An arginine juts from one helix of the damage-inducible protein of the PVC group, placing a positive charge beside a run of hydrophobic side chains. This surface is our target, and the binder is a nanobody.

Target sequence: MVVETSRFGKDLERQLRRGRDPRRFAAVMRLLVARQTLPAALRDHALTGPWSGCRDCHVEPDWILIYEVTPTELILHRTGTHSDLF

Starting nanobody: QVQLVESGGGLVQPGGSLRLSCAASGSNFGINIRGWYRQAPGEQRESVASMWGSVPLEYADSVKGRFTISRDNAKNTVALQMNSLKPEDTAVYYCHATEFDDGSSTDYWGQGTQVTVSS

Nothing here is measured: structures and binding effects alike are computational predictions. Residues are numbered sequentially along each chain, not by an antibody scheme. Every mutation is made in the nanobody, on the best design so far, which we call the parent sequence.

Q: What does W52F do? In CDR2, W52 rests against target V2, L12, F25, M29 and L76 and hydrogen-bonds to E4.

A: It is predicted to be beneficial, and we keep it. F52 loses the hydrogen bond and the V2 contact but lies against target E4, L12, F25, M29 and L76. A smaller, nonpolar ring probably fits this greasy patch better.

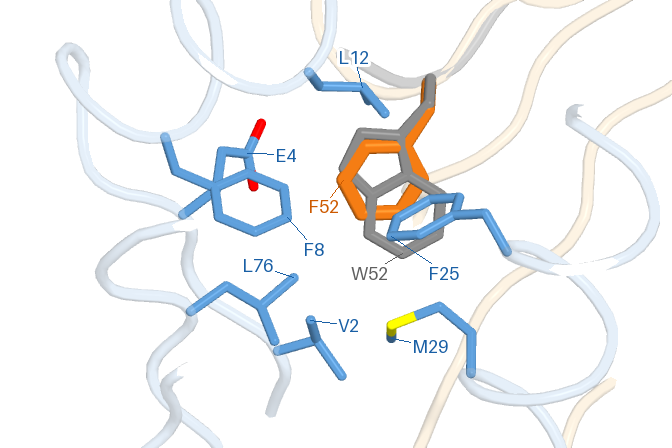
W52F near target L12, F25, M29 and L76, with the old side chain gray, the new one orange and target residues blue. Dashes in these pictures mark polar contacts in a single prediction; a bond that most other predictions lack is treated as absent in the text.

Q: How about P56V with G103R? P56 grazes target L16, and G103 in CDR3 makes a backbone hydrogen bond with target V33.

A: The mutant ranks higher and becomes the parent sequence. Both contacts persist, and binder T98 gains a hydrogen bond to target R30. Yet R103 sits near the like charge of target R35, binder F29 leaves target M1, and binder N32 loses its bond to target V2. The contacts don't readily explain the gain.

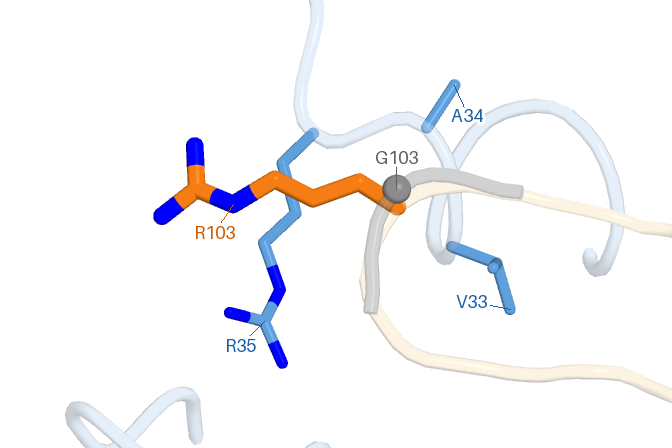
G103R beside target V33, A34 and R35.

Q: G53 only brushes target E4. What happens with G53S?

A: The change is predicted to be neutral, so glycine stays. Serine hydrogen-bonds to E4, and binder F29 and N32 regain their contacts with target M1 and V2. Extra contacts do not guarantee a better design.

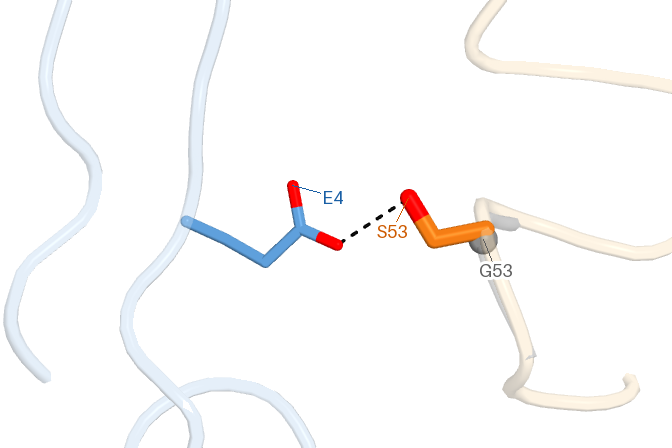
G53S next to target E4.

Q: What if we combine V55I, L57Q and S105N? V55 nestles against target G9, L12 and E13, L57 covers target P22, and S105 hydrogen-bonds to target R30.

A: Together they are predicted to be strongly deleterious and are dropped. The nanobody can no longer be placed reliably. Crowding at 55 or a polar group at 57 could be responsible, but none of the mutations is isolated.

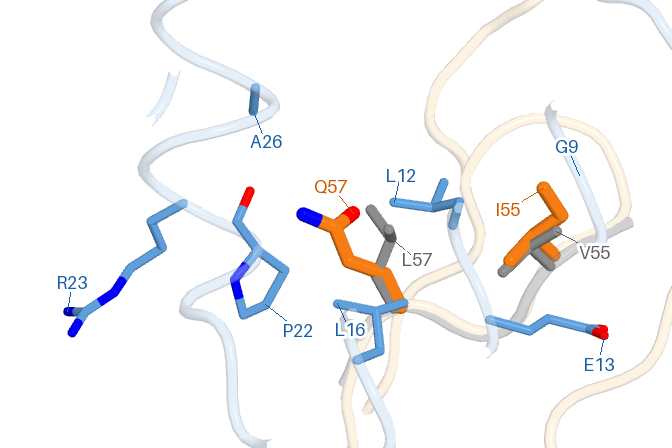
V55I and L57Q overlaid on the parent's pose, near target G9, L12, E13 and P22.

Q: Binder R34, in CDR1, has no lasting contact with the target. How does R34M fare?

A: It is predicted to be helpful and is carried forward. Methionine makes no lasting contact either, and binder F100 stops touching target R30. Any benefit seems indirect, perhaps from removing a positive charge.

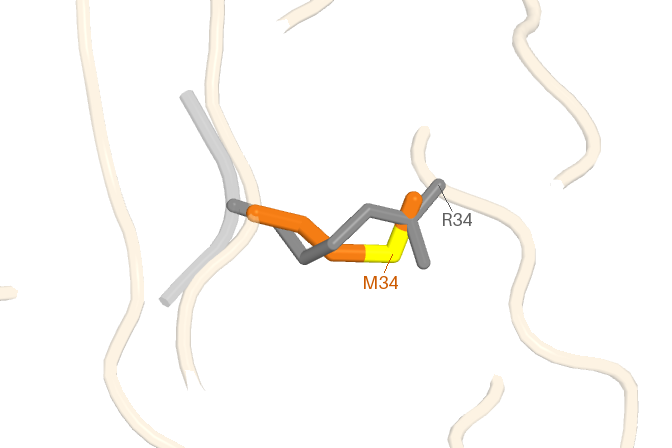
R34M, with no target residue near enough to draw.

Q: What about N32K, E58Y and S104T? N32 now just grazes target V2, E58 lies on target P22, and S104 skims target V33.

A: This mutant ranks higher, and all three mutations join the parent sequence. K32 leans on V2 and forms a salt bridge with target E4. Y58 and T104 keep their predecessors' contacts, while binder S105 loses its bond to target R30. The new charge pair is a plausible cause, though we cannot separate it from the other changes.

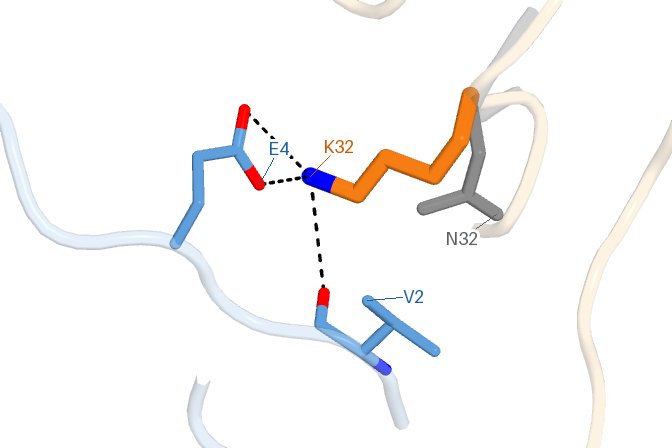
N32K with target V2 and E4.

Q: V55 sits against target G9, L12 and E13, and D107 in CDR3 forms a salt bridge with target R30. What do V55D and D107S do?

A: The pair is predicted to be very harmful and is discarded. No dependable binding pose emerges. Putting a carboxylate near target E13 and removing R30's charge partner could both be costly.

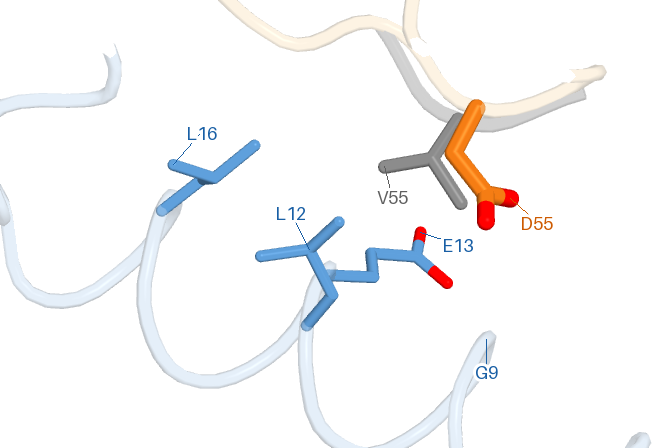
V55D near target G9, L12, E13 and L16.

Q: And K32D, F52Y and F100W? K32 contacts target V2 and E4, F52 meets target L12, F25 and L76, and F100 lies across target V2, M29 and V33.

A: The mutant ranks far lower, so the parent sequence stands. D32 loses steady contact, plausibly repelled by E4. Y52 hydrogen-bonds to E4 but leaves L76, while W100 keeps the same neighbors. Any of the three could contribute.

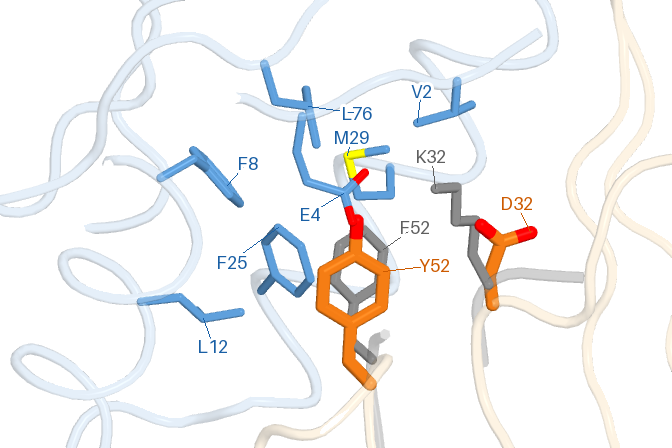
F52Y and K32D with target V2, E4, L12, F25 and L76.

Q: S105 now makes only glancing contact with target R30 and V33. What does S105G do?

A: It is predicted to be deleterious, and serine stays. The light contacts are unchanged and offer no explanation. Glycine may make CDR3 too flexible.

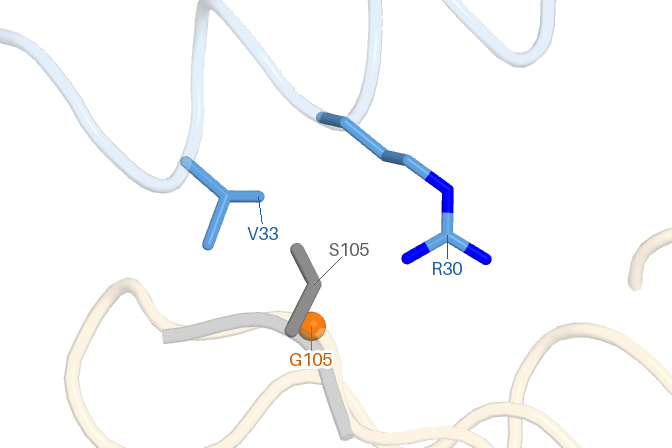
S105G near target R30 and V33.

Q: What comes of F52W with D107E? F52 touches target L12, F25 and L76, and D107 pairs with target R30.

A: This combination is predicted to be strongly deleterious and is set aside. W52 bonds to target E4 and trades L76 for M29, while E107 has no stable partner. Tryptophan has already ranked below phenylalanine here, and the broken salt bridge probably adds to the cost.

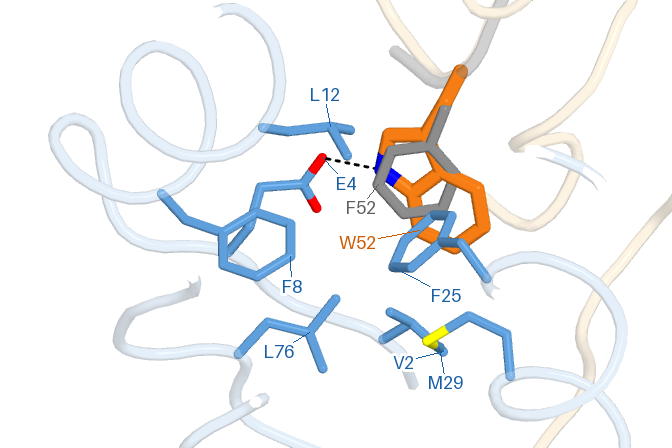
F52W among target E4, L12, F25, M29 and L76.

Q: I33 brushes target A26, and D107 holds target R30. How do I33V and D107F fare?

A: They rank far lower, and neither is kept. Neither new side chain stays in touch with the target. Losing the salt bridge is the likelier cause, though trimming I33 may matter too.

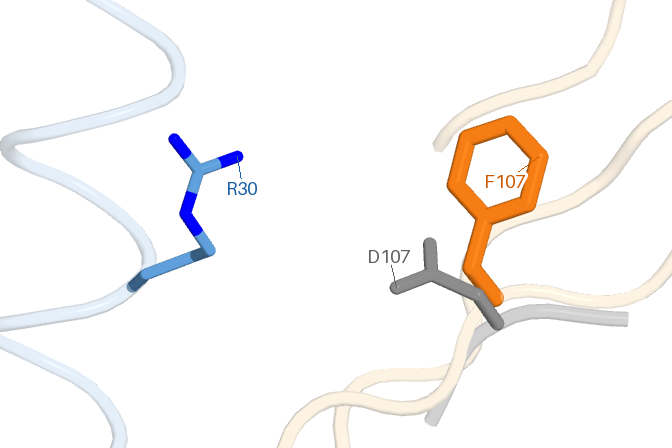
D107F and target R30.

Q: What does D107T alone do to that partner of target R30?

A: It is predicted to be harmful, so aspartate remains. Threonine scarcely reaches R30. As a lone mutation, this is the cleanest sign that the salt bridge matters.

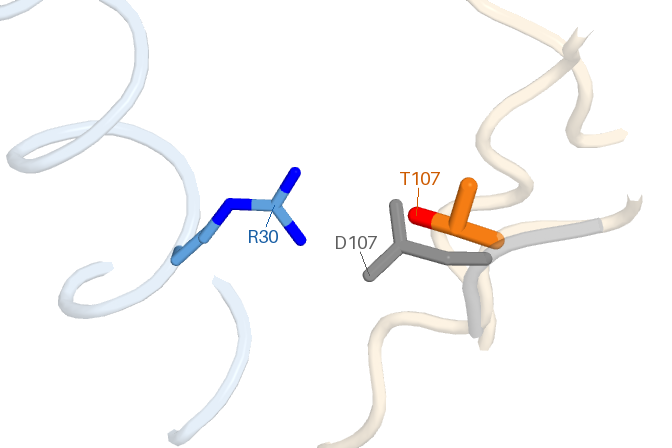
D107T and target R30.

Q: What about G53R, F100Y and D101N? G53 grazes target E4, F100 covers target V2, M29 and V33, and D101 skims V33.

A: The trio is predicted to be very harmful and is dropped. R53 gains a salt bridge with E4, and Y100 and N101 keep the old contacts, but binder F52 loses target L76. The bulky arginine may disturb its neighbor, or tyrosine's hydroxyl may suit the nonpolar patch poorly.

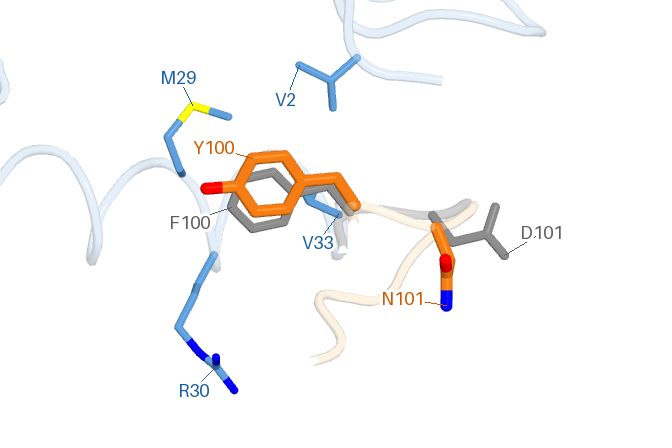
F100Y and D101N near target V2, M29, R30 and V33.

Q: R103 lies against the like-charged target R35, and D107 pairs with target R30. What happens with R103L and D107E?

A: The mutant ranks far lower and is not kept. L103 still touches R35 and makes a backbone hydrogen bond with target V33, but E107 again fails to hold R30. Glutamate keeps the charge, so its extra length may be the problem, although R103L could share the blame.

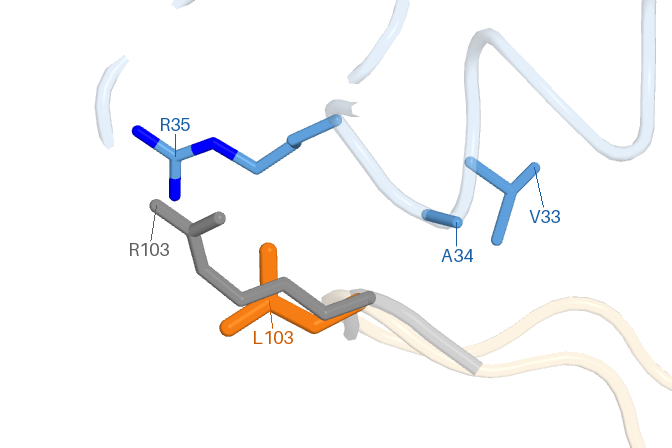
R103L beside target V33, A34 and R35.

Q: F100 spans target V2, M29 and V33. What is the effect of F100H?

A: It is predicted to be deleterious, and phenylalanine stays. Histidine loses M29, even as binder R103 and S105 settle against target A34 and R30, respectively. A smaller, more polar ring probably covers this patch less well.

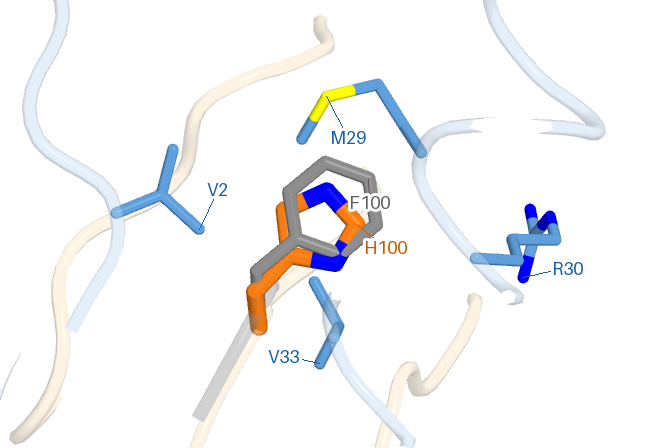
F100H near target V2, M29, R30 and V33.

Q: T98 hydrogen-bonds to target R30. What does T98I do?

A: It is predicted to be harmless but no better, so the parent sequence is unchanged. Isoleucine rests against R30, as does binder F100, and binder S105 hydrogen-bonds to it. These contacts may offset the lost bond.

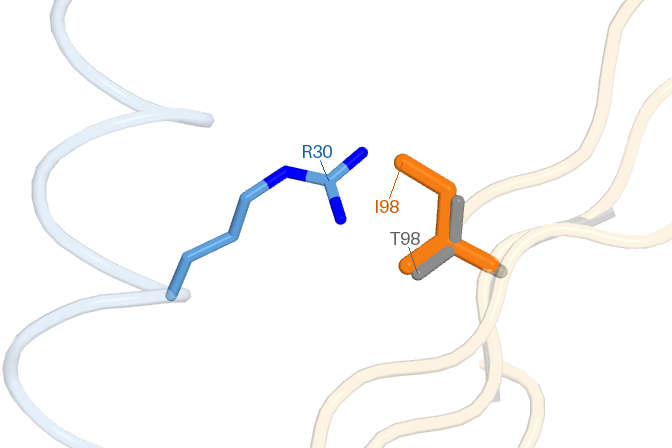
T98I and target R30.

The best design overall carries N32K, R34M, W52F, P56V, E58Y, G103R and S104T. It ranks far higher than the start, and its interface is predicted with confidence.

Final nanobody: QVQLVESGGGLVQPGGSLRLSCAASGSNFGIKIMGWYRQAPGEQRESVASMFGSVVLYYADSVKGRFTISRDNAKNTVALQMNSLKPEDTAVYYCHATEFDDRTSTDYWGQGTQVTVSS

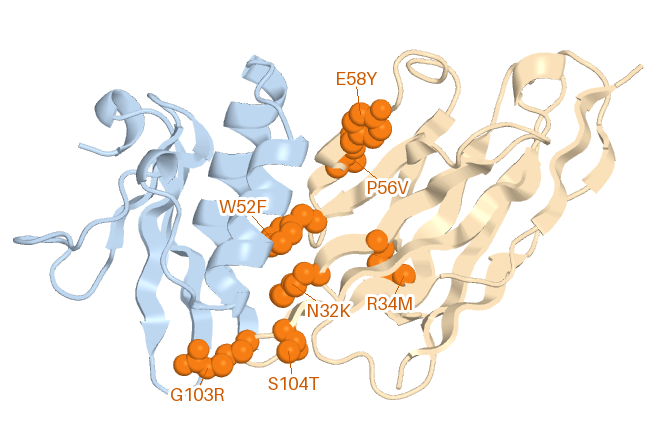
The final complex, with the target pale blue, the binder pale orange and side chains that differ from the start as orange spheres.

For this target, the predictions favor a nonpolar center flanked by complementary charges. Phenylalanine is preferred at binder position 52, against target L12, F25 and L76, and at 100, against target V2, M29 and V33. The binder's compact V55 fits the helix at target G9, L12 and E13, while its L57 and Y58 cover target P22. Binder K32 pairs with target E4, and binder D107 with target R30. Every mutant that replaces this aspartate ranks lower, even with glutamate.

The predictions tolerate serine at binder position 53 and isoleucine at 98. They argue against tryptophan at 52, histidine at 100 and glycine at 105. Less certainly, since these come only in combinations, they also disfavor acids at 32 or 55 and a polar side chain at 57.